# Shaping a minibinder against a histidine phosphatase family protein

The surface this binder covers on its target, a histidine phosphatase family protein, includes a groove between beta strands and a neighbouring patch of helices and loops. The 64-residue minibinder lays a strand in the groove and two helices over the patch, and ends in a short tail.

Target sequence: MRHGETDWNRERRLQGRMDIPLNALGEEQARAIGKRLSTILGDPDGMAFHVSPLIRARQTMTAVLDALGLPDDTARADDRLCEIDFGTWEGRCWPELNAHGIDRDADPEGYHAWRPDRGESYADATIRVADWLATLDRPAVVVAHGGIGRIVRGLSLGLAPAEIVGLSVSQWRFFRLAEGGIEWFDARPDRA

Starting binder: DRFERIRERFYRAFLREFEARDDFSRKSARKFLRRIERILSRIEKFLDRLESGRLSVYILEAAR

The predicted pose of the binder on its target:
Amino acid sequence: MRHGETDWNRERRLQGRMDIPLNALGEEQARAIGKRLSTILGDPDGMAFHVSPLIRARQTMTAVLDALGLPDDTARADDRLCEIDFGTWEGRCWPELNAHGIDRDADPEGYHAWRPDRGESYADATIRVADWLATLDRPAVVVAHGGIGRIVRGLSLGLAPAEIVGLSVSQWRFFRLAEGGIEWFDARPDRA
Amino acid sequence: DRFERIRERFYRAFLREFEARDDFSRKSARKFLRRIERILSRIEKFLDRLESGRLSVYILEAAR
């Protein structure tokens, strides 16, 4: 877990399905990711592009497609890529969860199984992500969310529920799943 | 191997659910097990394609 990300993640509120657009920093991060990916891919011909229907994911995919010189309608939205639905807990912070006995650090397996009222658990979301993964039959670029990225990594590595919920996230990095495992890429701009 | 670890964890989760619920009938248990088996088959297909070297997937996470 990276030092700065740990502090930032502890203060983060549960957003889930709240359909909030990228802020200015998020737009910068999306452009950086698109630029980095374009240098890695070269010719994107024959690749599939999948995106979560949430606006922040669609905005990120737009930046990627722009960097690749592809039309906005190249990507297909898929509801199975939506962030975990935290239901009535959306917008709450960790102290509020802890006060109700939900503690990812103390009981990561319980957190994985915890289903927020009118929402879904990580266990529930794993089902729809597995369904979606089975549809992939050619090289792909996918824009989703932190919870989905954790699940995808966990399934590809055979991780336990406790390990999955503890995986780090980073708005400046992305990863590739391929033969031989996971490769990480850092899109943070060079210092000037 | 990775798939066998995933498979074992899914069945362990099934057994926990079965043992924890007073109202978990034999009919609902069979339905849930068939769902688990379908999902494991899908994960196996994905992992096979990944290990064949013909599938690569870039995962990008939307910023906030």

All structures and binding outcomes here are computed rather than measured. Each round makes substitutions in the parent, the best binder so far.

## The strand and its flanks

Problem 1. What consequence does S56F have for binding?

Solution. Essentially none is predicted, and the parent stays. Binder S56 opens the strand, beside target R176. Phenylalanine also reaches target P139 and A178 and keeps the backbone hydrogen bond to A140, but the extra contact brings no clear benefit.

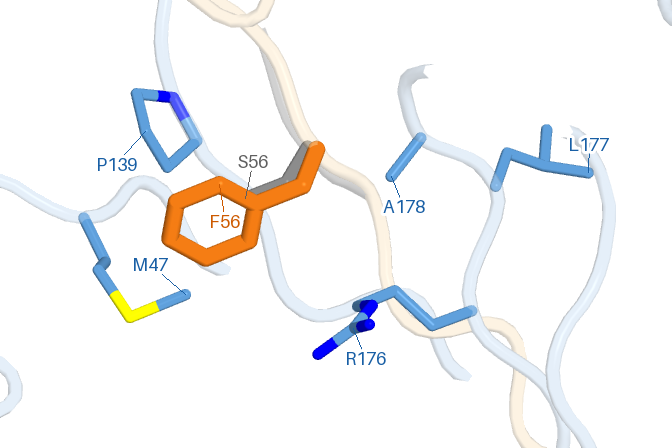
S56F near target P139, R176 and A178, with the old side chain gray, the new one orange and target residues blue. Dashes in these pictures mark polar contacts in a single prediction; the text follows the consensus of the predictions, so the two can differ.

Problem 2. Could you tell me whether L60V with R64G improves affinity?

Solution. No, predicted affinity is steady, and neither is kept. In the strand, the shorter valine loses target V141 but retains I33, V143, F174 and the backbone pairing. At the tail's end, glycine removes a positive charge near target R12 and makes a backbone hydrogen bond to target N9.

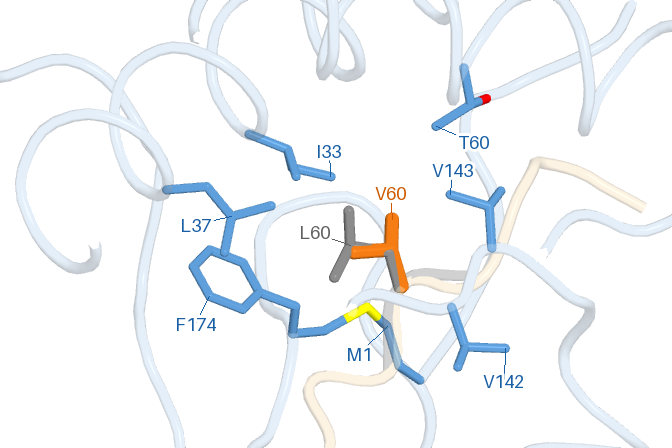
L60V among target I33, V143 and F174.

Problem 3. Can S52G be regarded as beneficial for engaging the target?

Solution. No, it is predicted to be inconsequential, so the parent stands. Binder S52, ending the second helix, only grazes target E179, and glycine makes no lasting contact. There seems to be little interaction to lose.

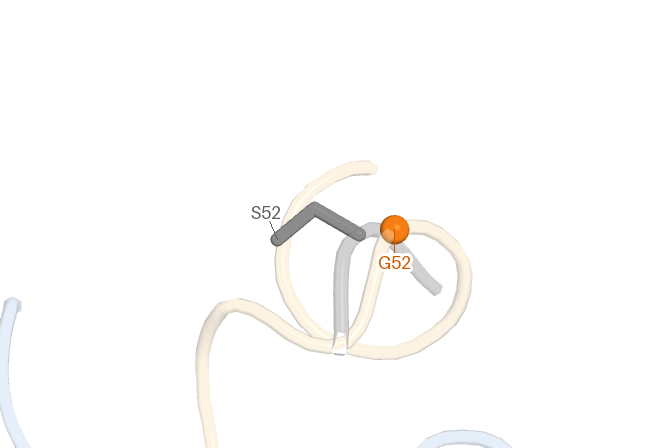
S52G, with no target residue close enough to be drawn.

Problem 4. What do E61G and A62W together do to binding?

Solution. Predicted binding becomes weaker, and both are dropped. Glycine gives up the strand's salt bridge to target R153. Binder A62 fits against target R56 and A57 and pairs with the A144 backbone, whereas tryptophan lies elsewhere, against G146, F175 and W184. The lost charge, the added bulk or both may be responsible.

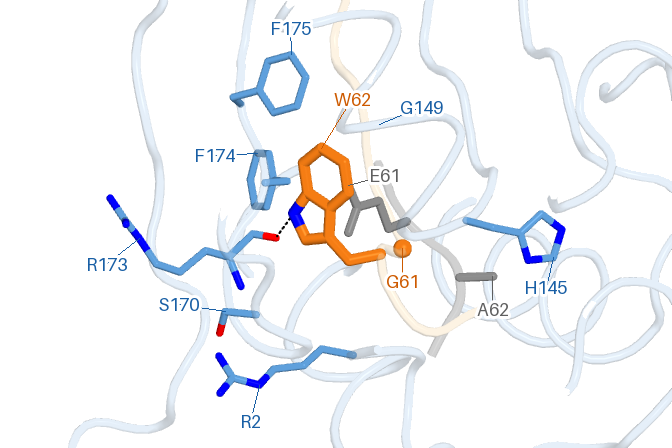
E61G and A62W near target H145, G149 and F175, with the old binder laid onto the new pose.

Problem 5. Does V57E with A62M improve affinity?

Solution. No, predicted affinity drops sharply, and the parent stays. Binder V57 rests on target L136 and pairs with the L177 backbone, while binder A62 sits against target R56 and A57. The variant cannot be placed reliably, so its contacts are unknown. A charge beside leucine and a larger residue at 62 are both plausible causes.

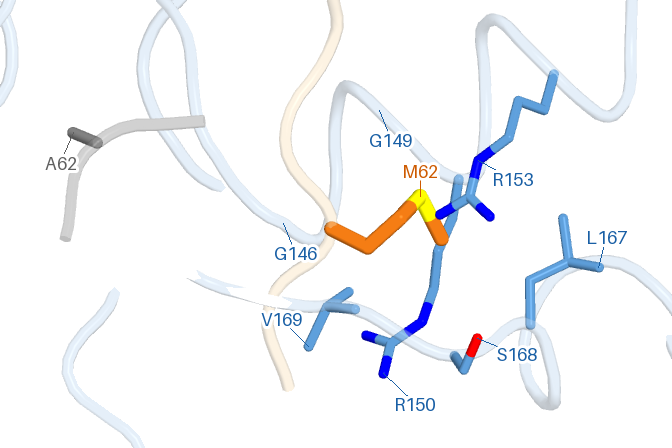
A62M near target G146, R153 and V169, with the variant laid onto the earlier design's pose.

Problem 6. Is Y58R beneficial for engaging the target?

Solution. No, it is predicted to be highly detrimental and is discarded. Binder Y58, in the strand, fills a largely hydrophobic pocket that includes target L37, I40, L41, V141, F174 and F185, and hydrogen-bonds to R176. Arginine keeps the backbone pairing but loses much of that lining and brings a positive charge near target R176. Poorer packing and repulsion probably combine.

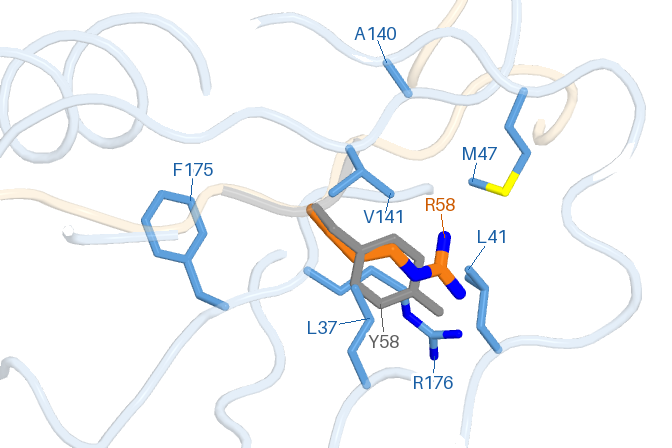
Y58R among target L37, L41, V141 and R176.

## The helices and the groove

Problem 7. What consequence does I6M have for binding?

Solution. Modelled binding is about unchanged, so I6 stays. In the first helix, either side chain touches target L155 and G158, suggesting that this spot accepts both hydrophobic shapes.

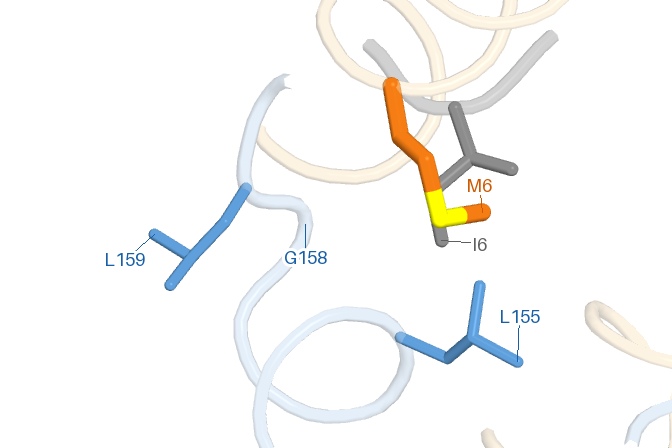
I6M beside target L155, G158 and L159.

Problem 8. Could you say whether R16S with L60P improves affinity?

Solution. No, computed affinity falls steeply, and neither is kept. Binder R16, in the first helix, only brushes target E109, while binder L60 pairs with the backbone of target V142 and A144. No dependable structure emerges for the variant complex. Proline lacks the amide hydrogen used in strand pairing, making it the likelier culprit, though it is not tested alone.

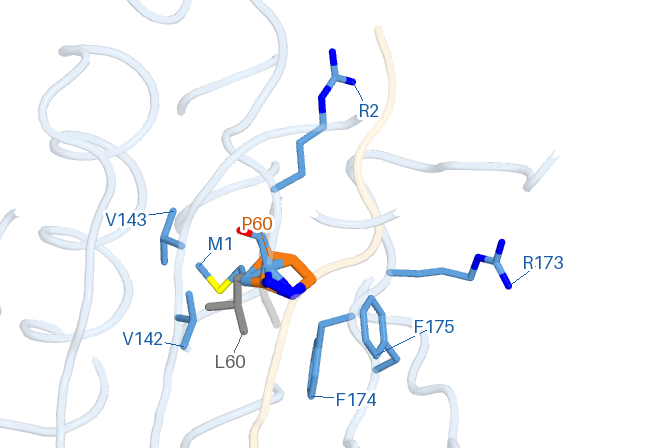
L60P near target V142, V143 and F174.

Problem 9. Can F46Y be regarded as beneficial?

Solution. Yes, it is predicted to be beneficial, and this variant becomes the parent. Binder F46, in the second helix, lies against target L133. Tyrosine preserves that contact and also touches and hydrogen-bonds to target S156. The gain plausibly comes from a hydroxyl that finds a polar partner while the ring stays packed.

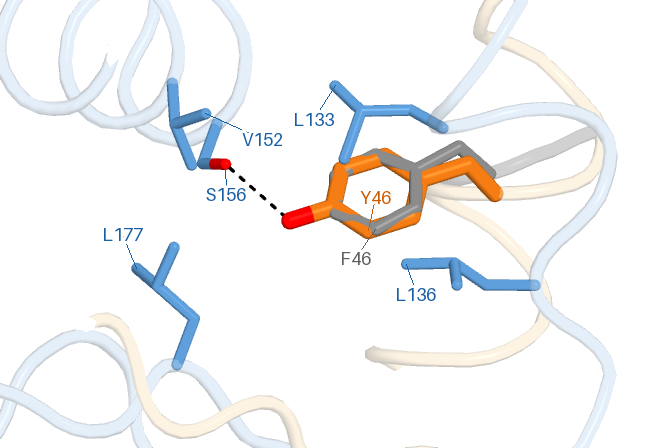
F46Y beside target L133 and S156.

Problem 10. How do Y58N and A63G together affect binding?

Solution. Binding is predicted to weaken, and both are set aside. Asparagine keeps the strand pairing and hydrogen-bonds to target A140 and R176, but loses I40, L41, M47, F174 and F185. In the tail, glycine trades contact with target Q171 for a backbone hydrogen bond to target R56. The underfilled pocket is a likely cause, although A63G may contribute.

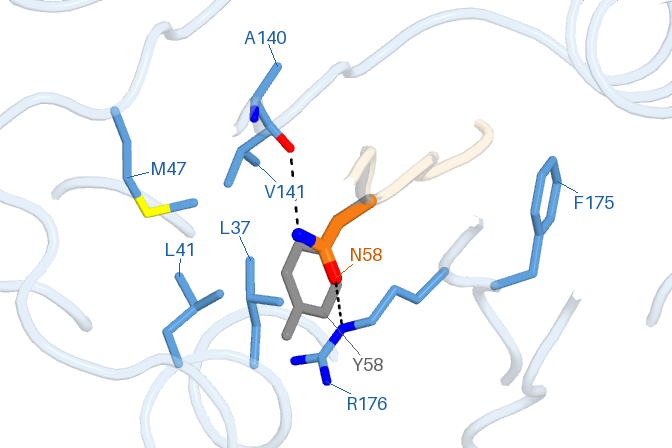
Y58N among target L37, A140, V141 and R176.

## The binder's ends and the strand pocket

Problem 11. Does R9L with R64S improve affinity?

Solution. Yes, predicted affinity improves, and both pass into the parent. In the first helix, binder R9 hydrogen-bonds to the backbone of target L157; leucine instead meets the nonpolar ring of target P161. In the tail, R64 leans on target Q15, whereas serine hydrogen-bonds to it. Either change could supply the gain.

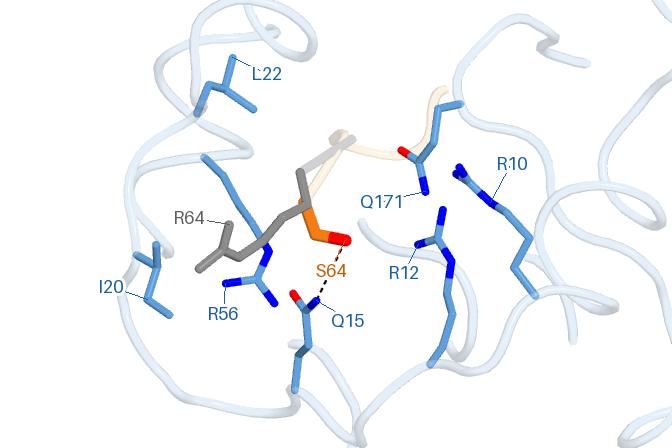
R64S near target R12, Q15 and R56.

Problem 12. Is Y58F with L60V beneficial for engaging the target?

Solution. No, the pair is inconsequential in the prediction and is not adopted. Phenylalanine retains the pocket contacts except target M47, and valine again loses target V141. Both keep their backbone pairing, so the groove appears to tolerate modest trimming that leaves it hydrophobic.

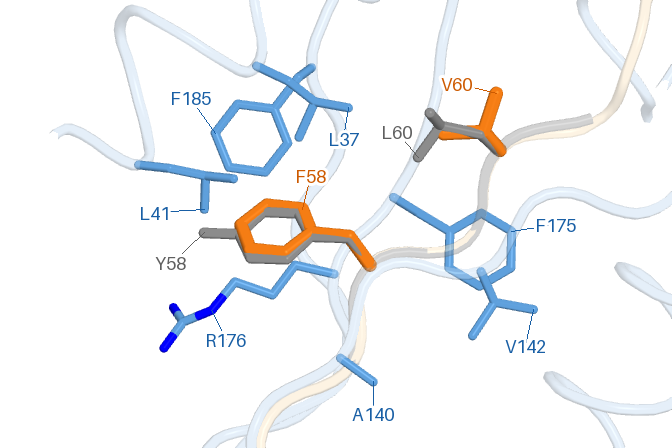
Y58F and L60V near target L37, L41, V142 and F185.

Problem 13. What consequence does R16V with Y58F have for binding?

Solution. Predicted binding becomes stronger, and both are carried forward. In this parent, binder R16 touches target A113; valine reaches A123 as well, a nonpolar match for these alanines. Phenylalanine occupies the pocket as in round 12. Elsewhere, binder L9 gains target I164, and binder R12 hydrogen-bonds to the backbone of target E109. The new contacts point to the first helix, but neither substitution is tested alone.

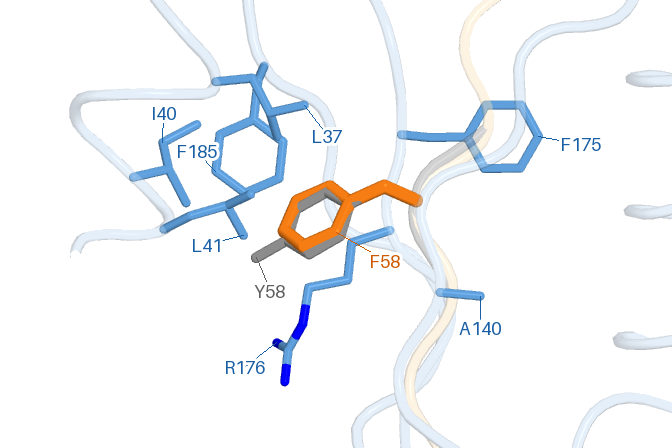
Y58F among target L37, I40, L41 and F185.

Problem 14. Could you tell me whether F58G improves affinity?

Solution. No, expected affinity drops, and F58 stays. Glycine still pairs with the backbone of target A140 and V142, but all the ring's packing disappears, and binder L60 loses target V141. Backbone pairing apparently cannot make up for an empty pocket.

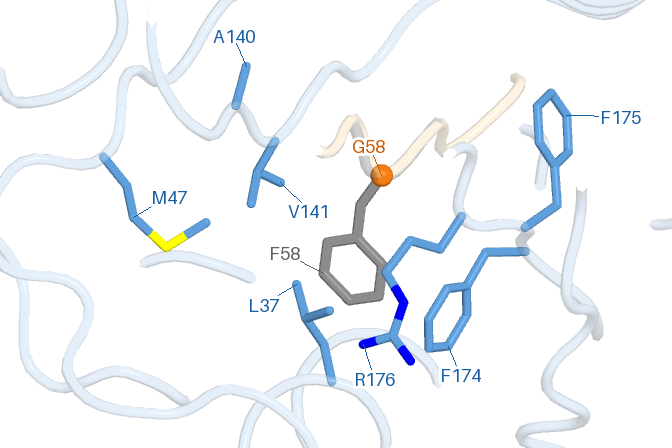
F58G near target L37, V141, F174 and R176.

Problem 15. Can S64Q be regarded as beneficial?

Solution. No, its predicted effect is negligible, so S64 remains. In this parent, the serine only skims target Q15 and nearby residues. Glutamine reaches target R12 and Q15 and hydrogen-bonds to the former. These added contacts do not explain the unchanged result.

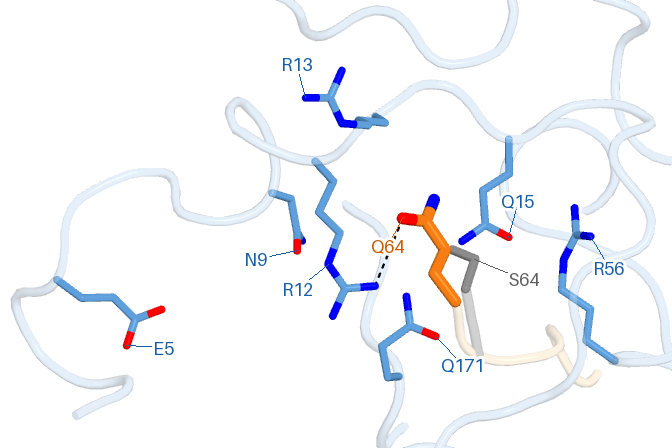
S64Q near target R12, Q15 and R56.

## The loops and the helical face

Problem 16. What do L55D and A62Y together do to binding?

Solution. Modelled binding becomes much weaker, and the parent stands. Binder L55, in the loop before the strand, touches target L136 and R138; aspartate keeps only R138. Tyrosine at 62 finds new neighbours, including target L22, A30 and I33, but loses alanine's backbone bond to A144. This echoes A62W, though the lost hydrophobic contact at 55 may also matter.

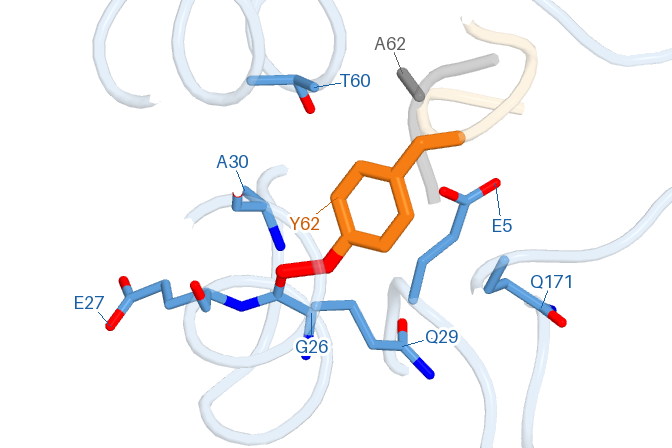
A62Y near target E5, A30, T60 and Q171.

Problem 17. Does F10Y improve affinity?

Solution. No, predicted affinity drops greatly, and F10 is retained. This first-helix phenylalanine nestles against target I127, A130 and L155. Tyrosine keeps L155 but shifts to target T126, P161 and I164, while binder L9 loses its hold on the latter two. The hydroxyl may fit poorly at this nonpolar spot and force the helix to resettle.

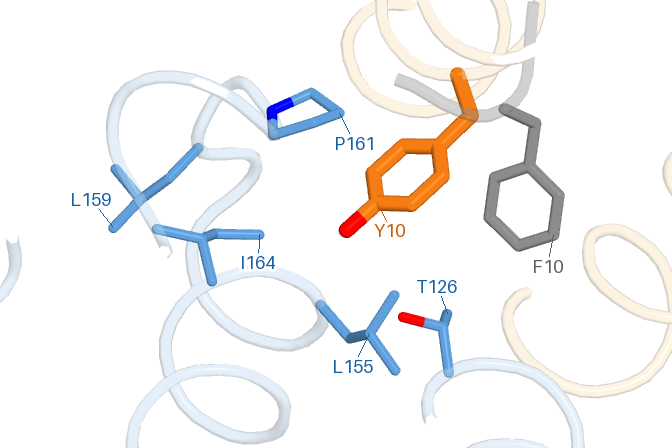
F10Y near target T126, L155, P161 and I164, with the old binder laid onto the new pose.

## The whole interface

The best design comes from round 13 and carries R9L, R16V, F46Y, Y58F and R64S. It is predicted to bind far better than the starting binder, with a confidently modelled interface.

Final binder: DRFERIRELFYRAFLVEFEARDDFSRKSARKFLRRIERILSRIEKYLDRLESGRLSVFILEAAS

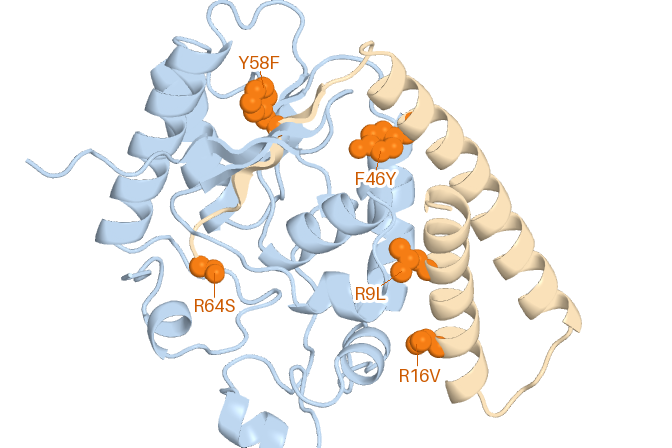
The final complex, with the target pale blue, the binder pale orange and side chains that differ from the start as orange spheres.

The predictions favor a binder whose residues 56 to 62 pair with the target's backbone, along A140 to A144 on one side and F175 and L177 on the other. Binder position 58 does best with an aromatic ring, either phenylalanine or tyrosine, and position 60 accepts leucine or valine. The best design also keeps hydrophobic L55 and V57, the salt bridge from E61 to target R153, and a small A62, although these are changed only in paired substitutions.

On the helices, the predictions favor tyrosine at binder position 46, where it can hydrogen-bond to target S156, but phenylalanine at 10. Nonpolar residues at 9 and 16, facing target P161 and I164 and target A113 and A123 respectively, each belong to a favorable pair. Single substitutions at binder positions 6, 52, 56 and 64 make little difference.

The predictions argue against arginine or glycine at binder position 58 and an added hydroxyl at 10. With the weaker evidence of paired substitutions, they also discourage asparagine at 58, acidic residues at 55 or 57, proline at 60, glycine at 61 and bulky side chains at 62.